The binder covered a patch on an OmpA-like domain-containing protein from Alphaproteobacteria, where a loop runs into a helix and two aromatic side chains from another helix lie alongside.

The target sequence was: MRAALAAEMAVPLDRTFSLRQVRSIREVRELSPVIELSAITFPSGSAAIQPDQSRELAILGTAIKDLIVERPGEVFLIEGYTDAVGAAGYNLALSDRRAETVALALTQYFDVPPANLVTQGYGESLLKVQTLEAEQANRRATVRNITQLLC

The starting design, a 64-residue minibinder, was: MEETFPFENKKGDNIGQVIFFDEDGKFEAFIFRKPKDASDDDWKLIAYLKDEEKAKKKLEKLKQ

Structure prediction before any mutation:
């Protein structure tokens, strides 16, 4: 986990981006690797972290905190997602809440400073499993180290 | 090692769930509470503790 969170980009950038560009432009975000093995999943219609996600949250929170202790300026984007079921506007709001719930857990319980975290929901715009049905793997929050992308 | 068990108030109502991890001498505890009017999917994380004695004390307070 920690090595994945600390990973350098394979190809060095010749420029940086604003936080707004990273949050809104998928092609910019995807220049930095996502840490998919640390995804937190959610029940349908819920943004609450469930007990069966405790191990994943502990691994993620410990690794982020340990890296920030070593590198206090690191910035992590918490990305929220939904499956394809439901209206796009509802799913956008739900995905925002999922990202926020994870970020709040990191700040409250793992002592991660809010300054090191950014959240953004993306609704059903990027499915992990390509289906229009309800799918737990798509109801998720993921973490991306965006430090190398920022000005 | 992981252990998960429910906990109750004095009336015997199930009010929460606690998960203990103890791997390589590193203790971790997650405490979840179920709001009274909530469905089974509405667990709320209320504590994360790395000290076993503090976790036990927190649980005793919640059972009151």
């Amino acid at each position: 986990m920690r090595a994945a969170l600390a990973a350098e980009m394979a190809v060095p950038l010749d420029r940086t981006f604003s936080l707004r560009q990273v949050r809104s432009i998928r092609e910019v975000r995807e220049l930095s690797p996502v840490i998919e093995l640390s995804a937190i999943t959610f029940p349908s219609g819920s943004a609450a972290i469930q007990p069966d996600q405790s191990r994943e949250l502990a691994i993620l929170g410990t690794a982020i905190k340990d890296l920030i202790v070593e590198r206090p300026g690191e910035v992590f984007l918490i990305e929220g997602y939904t499956d394809a079921v439901g209206a796009a506007g509802y799913n956008l709001a739900l995905s925002d809440r999922r990202a926020e719930t994870v970020a709040l857990a990191l700040t409250q319980y793992f002592d991660v400073p809010p300054a090191n975290l950014v959240t953004q929901g993306y609704g059903e715009s990027l499915l992990k499993v390509q289906t229009l049905e309800a799918e737990q793997a798509n109801r998720r929050a993921t973490v991306r180290n965006i430090t190398q992308l920022l000005c | 090692m992981e252990e998960t068990f429910p906990f109750e108030n004095k009336k015997g109502d199930n009010i929460g769930q606690v998960i203990f991890f103890d791997e390589d001498g590193k203790f971790e505890a997650f405490i979840f509470r179920k709001p009274k009017d909530a469905s089974d999917d509405d667990w709320k994380l209320i504590a994360y503790l790395k000290d076993e004695e503090k976790a036990k004390k927190k649980l005793e307070k919640l059972k009151q």

The target's loop presented I49, Q50 and P51, the adjoining helix presented S54, R55, L57 and A58, and the aromatic pair was Y109 and F110. The binder faced them with four strands and a loop. Every structure and outcome here was computed, and none was measured. Each step made changes to the best binder so far, called the parent sequence.

Step 1 combined I19S, F21Y and Y48V. In the binder's second strand, I19 rested on target P51 and F21 on S54 and R55, while fourth-strand Y48 lay against the aromatic pair. The variant was predicted to lose affinity. No reliable binding pose emerged, possibly because two side chains shrank, though no single change could be blamed.

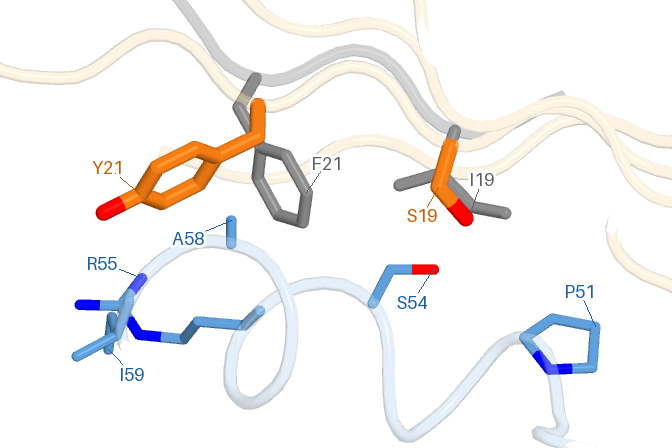
F21Y and I19S are shown near target P51, S54 and R55, with old side chains gray, new ones orange and target residues blue. Throughout, dashed lines are the polar contacts of just the one model drawn; the discussion ignores those that don't recur across predictions.

Step 2 made E2Q, D41N and A47Q. Binder E2 formed a salt bridge with target R55, loop residue D41 touched target P43 and made a backbone hydrogen bond with Q50, and A47 grazed target Y109. Predicted binding paralleled that of the parent sequence, which was retained. Q2 had no stable partner, and N41 and Q47 only brushed the target, suggesting that the lost contacts were dispensable.

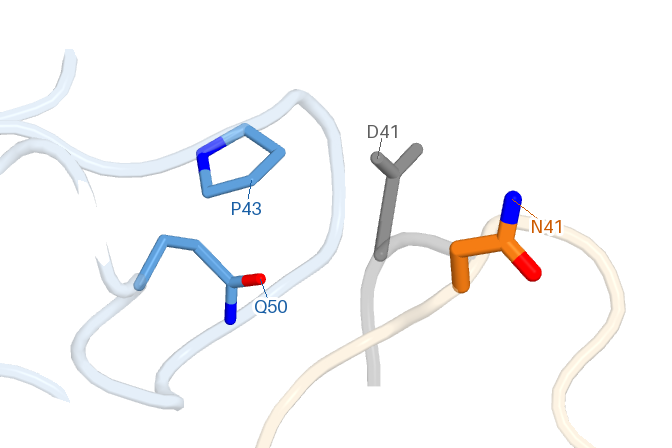
D41N is shown with target P43 and Q50.

Step 3 tried F30I in the third strand, where the ring reached target S54, L57, A58 and F110. The computed verdict on binding was steady, and the change was not adopted. I30 kept only S54, but binder I19 also picked up S54, which may have compensated.

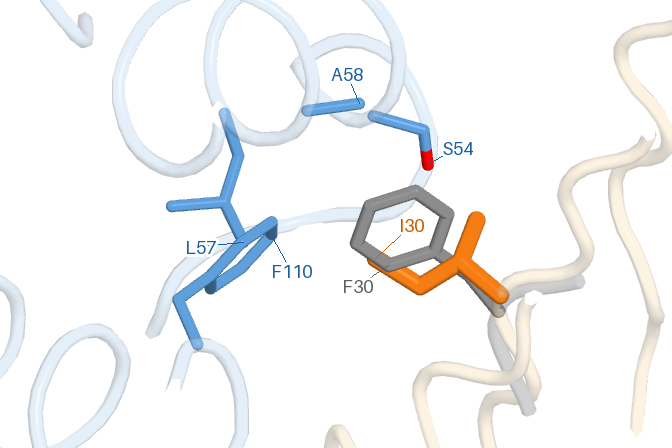
F30I is shown with target S54, L57, A58 and F110.

Step 4 combined F21Q, E28R and F32L. F21 lay on target S54 and R55; in the third strand, E28 skimmed target A58 and T62, and F32 covered Q50 and P51. The variant was expected to lose affinity. It could not be placed with confidence, perhaps because two rings disappeared together.

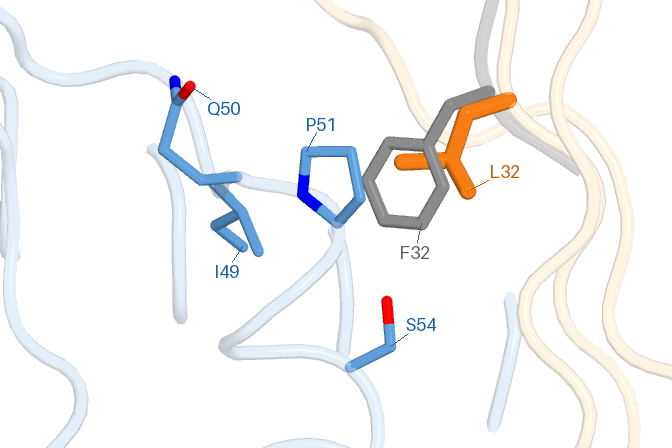
F32L is shown with target I49, Q50, P51 and S54.

Step 5 made F30Y, F32Y and Y48F, at rings that chiefly met the target's helix, loop and aromatic pair, respectively. Modelled binding fell far below that of the parent sequence, with no dependable pose. Burying a hydroxyl without a partner is costly, which might explain it, but the changes were not separated.

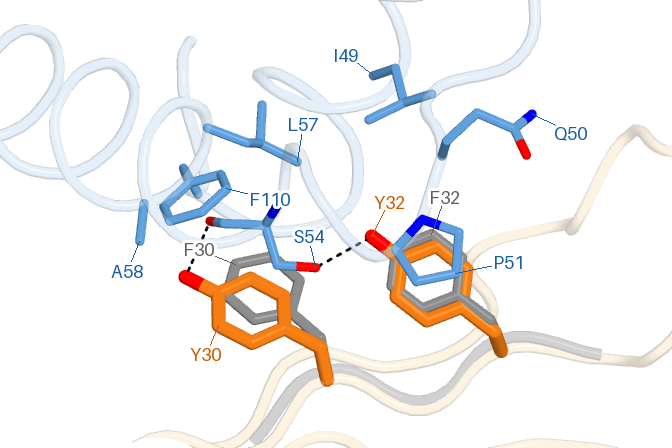
F32Y and F30Y are shown with target residues including P51, S54 and F110.

Step 6 tested F32L alone, replacing the ring over target Q50 and P51. The predicted verdict was much worse binding, and no convincing complex formed. Leucine is also hydrophobic, so the target's loop probably needed the breadth or flatness of phenylalanine.

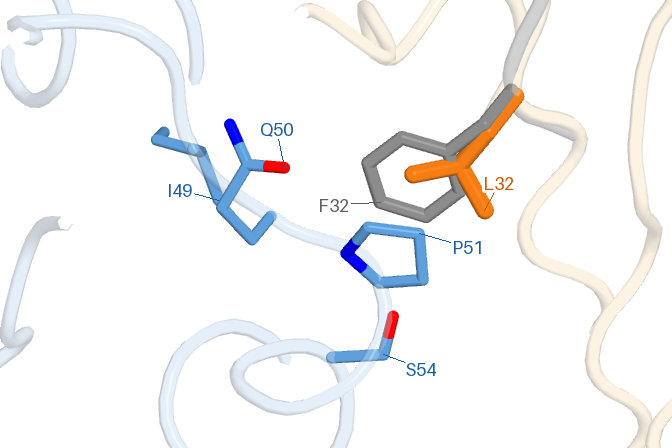
F32L is laid onto the earlier design's pose beside target I49, Q50, P51 and S54.

Step 7 introduced D40L in the binder's loop, where aspartate had only grazed target Q50. The variant was predicted to gain affinity and became the parent sequence. L40 made no lasting contact, but binder F32 now also reached target I49. The benefit may have been indirect, through the way the binder's loop settled.

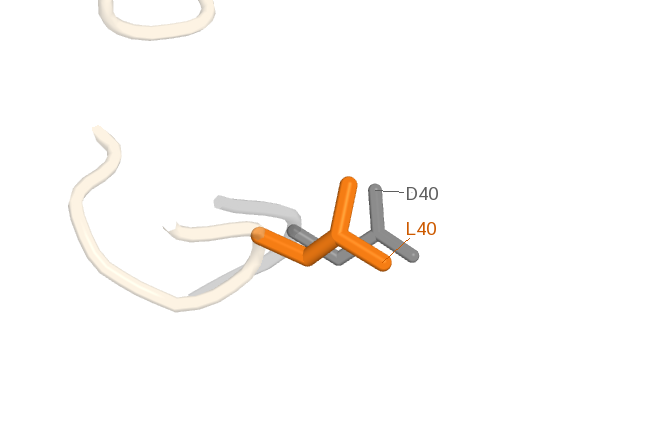
D40L is shown with no target residue close enough to draw.

Step 8 made F21S, at the ring lying on target S54 and R55. In the prediction, the variant underperformed the parent sequence. S21 held no stable contact, binder F30 lost target L57 and F110, and binder F32 lost I49. The ring at position 21 thus seemed to help seat its neighbours.

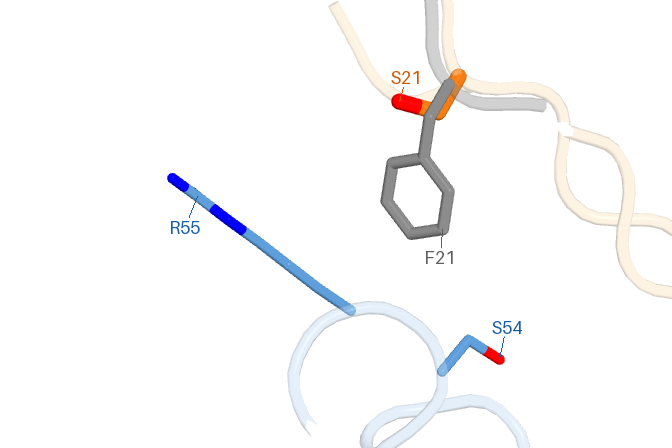
F21S is shown with target S54 and R55.

Step 9 tried Y48L, where tyrosine leaned on target Y109 and F110. Computed binding worsened sharply, leaving no trustworthy pose. Leucine may have been too short to span the aromatic pair, and its side chain offers no hydrogen bond.

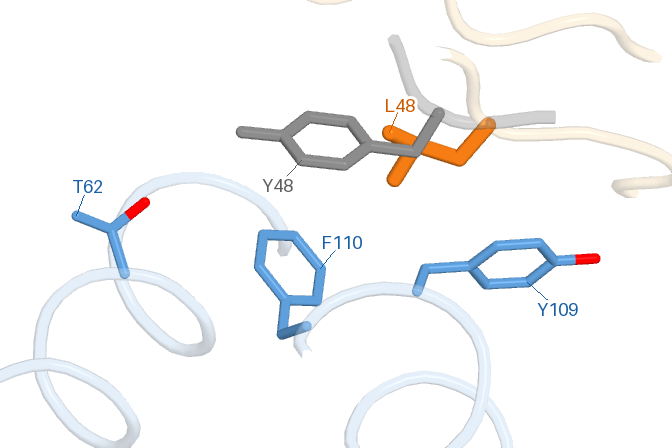
Y48L is shown with target T62, Y109 and F110.

Step 10 made A47K in the fourth strand, where alanine just brushed target Y109. The variant was predicted to lose affinity. K47 likewise only brushed Y109. Binder W43 gained a backbone hydrogen bond with target Q50, but F30 lost target L57 and F32 lost target I49, suggesting a shift that loosened hydrophobic packing.

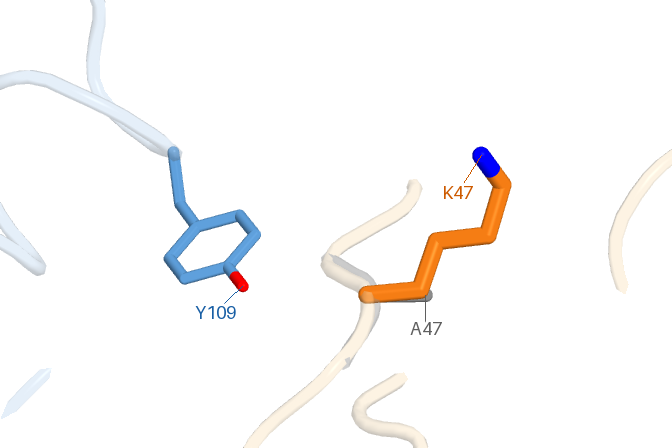
A47K is shown with target Y109.

Step 11 tried I19V, shortening the side chain on target P51. Its modelled binding outperformed that of the parent sequence, and it was carried forward with D40L. V19 touched both P51 and S54. Valine keeps the branching that suits a strand, and its smaller size probably allowed a closer fit.

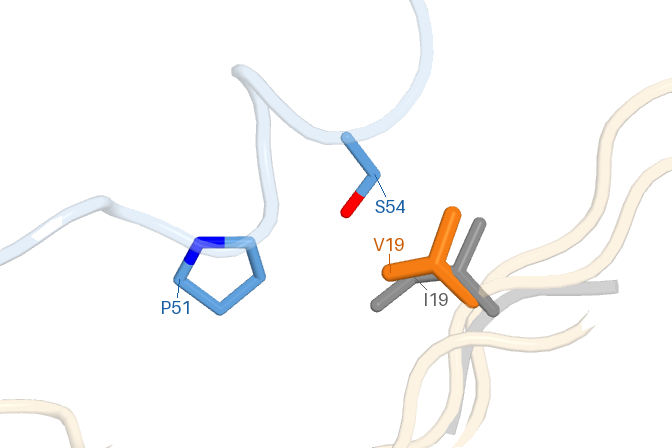
I19V is shown with target P51 and S54.

Step 12 returned to F30I, with the ring still spanning target S54, L57, A58 and F110. This time the computed verdict was far weaker binding. I30 again kept only S54, and binder D41 lost a backbone hydrogen bond with target S46. With V19 already on S54, the compensation suggested in step 3 may have been unavailable. A change tolerated in one background need not be tolerated in another.

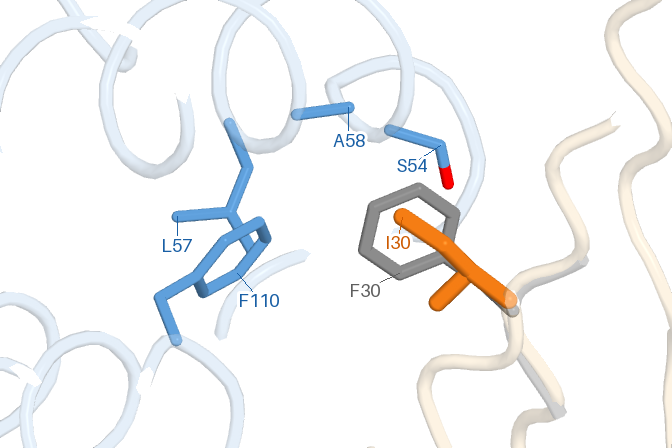
F30I is shown among target S54, L57, A58 and F110.

Step 13 combined E28Q, F32H and L45E. E28 skimmed target A58 and T62, F32 covered target I49 through P51, and fourth-strand L45 met target Y109 through packing and a backbone hydrogen bond. The variant was expected to lose much of its affinity and had no reliable pose. Polar side chains at two hydrophobic contacts were a plausible cause.

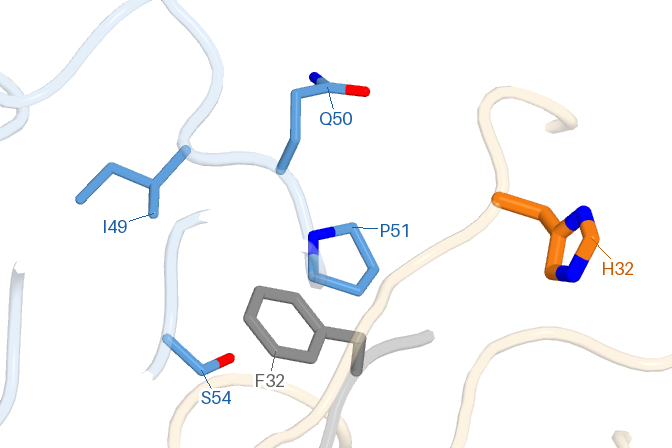
F32H is laid onto the earlier design's pose near target I49, Q50, P51 and S54.

Step 14 made L45E, I46E and Y48W along the fourth strand. L45 held target Y109, I46 by now only grazed it, and Y48 lay on Y109 and F110. Predicted binding greatly underperformed that of the parent sequence, and placement became uncertain. Two negative charges beside the aromatic pair, the bulkier ring, or both could have been responsible.

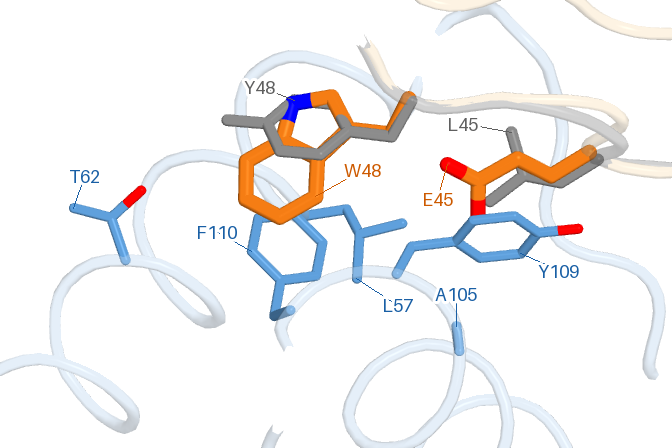
L45E and Y48W are laid onto the earlier design's pose near target L57, Y109 and F110.

Step 15 combined E2L, V19L and F32K. E2 paired with target R55, V19 touched target P51 and S54, and F32 covered the target's loop. The modelled verdict was much worse binding, without a credible pose. Losing F32 fitted the earlier pattern, although the other changes may have contributed.

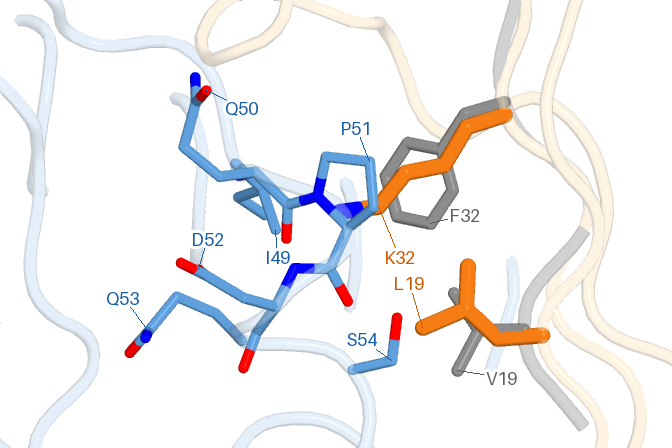
F32K and V19L are laid onto the earlier design's pose beside target I49 through S54.

Step 16 tried L45I, at the leucine against target Y109. The variant was predicted to keep the affinity of the parent sequence, which stayed in place. I45 preserved the packing and the backbone hydrogen bond, although binder F32 lost target I49. Either aliphatic side chain apparently suited Y109.

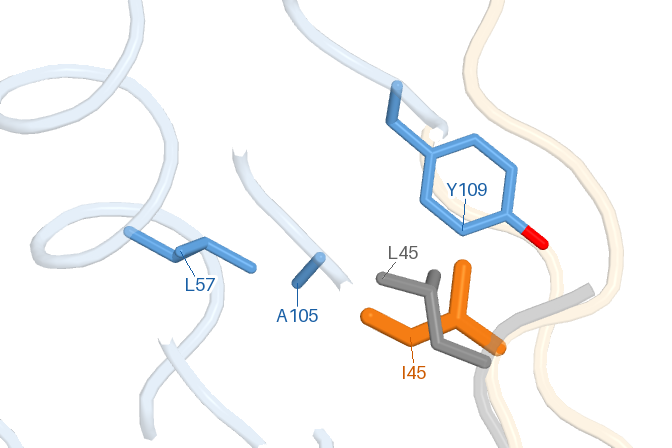
L45I is shown with target L57, A105 and Y109.

Step 17 made E23Q, I46L and Y48R. Second-strand E23 formed a salt bridge with target R55, I46 grazed target Y109, and Y48 rested on the aromatic pair. Computed binding surpassed that of the parent sequence, and all three changes were kept. Q23 lay against target I59, L46 made a backbone hydrogen bond with Y109, and R48 still met both rings while hydrogen bonding to the Y109 backbone. Binder F21 also reached target A58, and binder D22 gained a backbone hydrogen bond with R55. Arginine may have supplied the reach and polar tip that leucine lacked at position 48, but the credit belonged to the set.

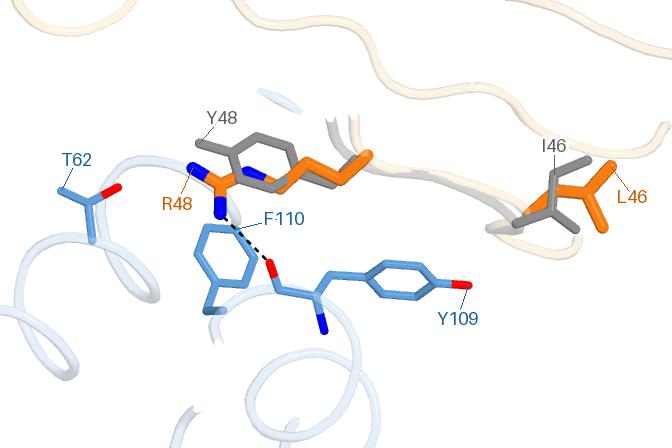
Y48R and I46L are shown with target T62, Y109 and F110.

Step 18 applied F32L to this new parent sequence, whose ring covered target I49, Q50 and P51. A large loss of affinity was predicted, with no dependable pose. The gains elsewhere apparently could not replace this ring.

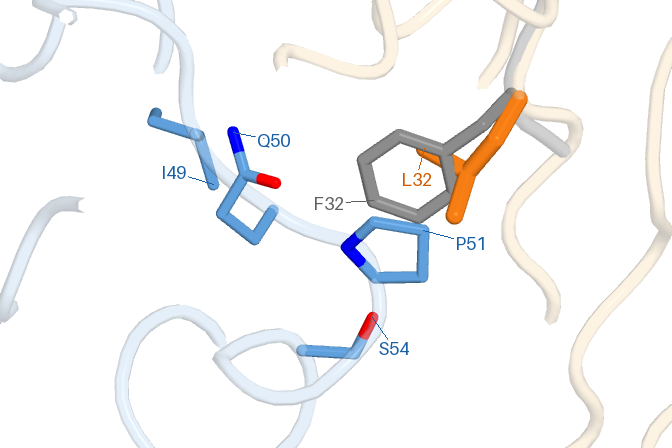
F32L is overlaid on the earlier design's pose with target I49, Q50, P51 and S54.

Step 19 tried D41E, where aspartate touched target P43 and made backbone hydrogen bonds with S46 and Q50. Predicted binding matched that of the parent sequence, and the change was not retained. E41 had no stable contact, but binder D42 now hydrogen bonded to target S46 and Q50 and touched A48, seemingly taking over the role.

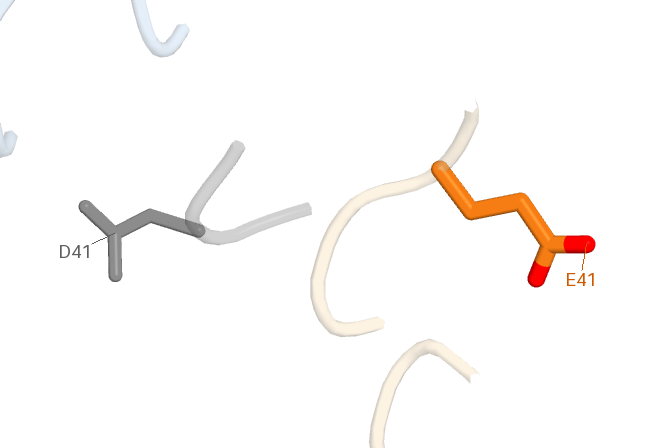
D41E is shown with the old binder laid onto the new pose and no target residue close enough to draw.

The best design came from step 17 and carried I19V, E23Q, D40L, I46L and Y48R. It was predicted to bind far better than the start, with a confidently modelled interface.

Its sequence was: MEETFPFENKKGDNIGQVVFFDQDGKFEAFIFRKPKDASLDDWKLLARLKDEEKAKKKLEKLKQ

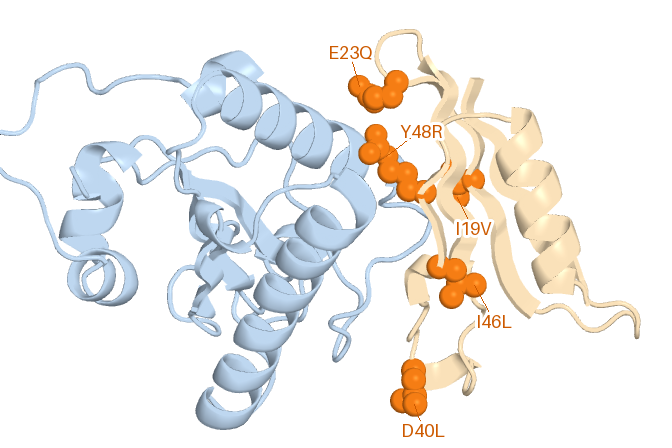
The whole final complex is shown with the target pale blue, the binder pale orange and side chains that differ from the start as orange spheres.

For this target, the predictions favored three binder phenylalanines: F32 on the target's I49 to P51 loop, F30 across S54, L57, A58 and F110, and F21 on S54, R55 and A58. Beside them, they preferred a compact valine at 19, with leucine at 40 helping without steady contact. The target's aromatic pair suited leucine or isoleucine at binder position 45, backbone hydrogen bonds from the fourth strand, and a far-reaching, polar-tipped residue at 48, with arginine faring best in company with Q23 and L46. Individual salt bridges to target R55 and the contacts of binder D41 appeared replaceable. The predictions argued against shrinking the three rings, leucine at 48, lysine at 47, and combinations that put polar or charged groups on the hydrophobic contacts.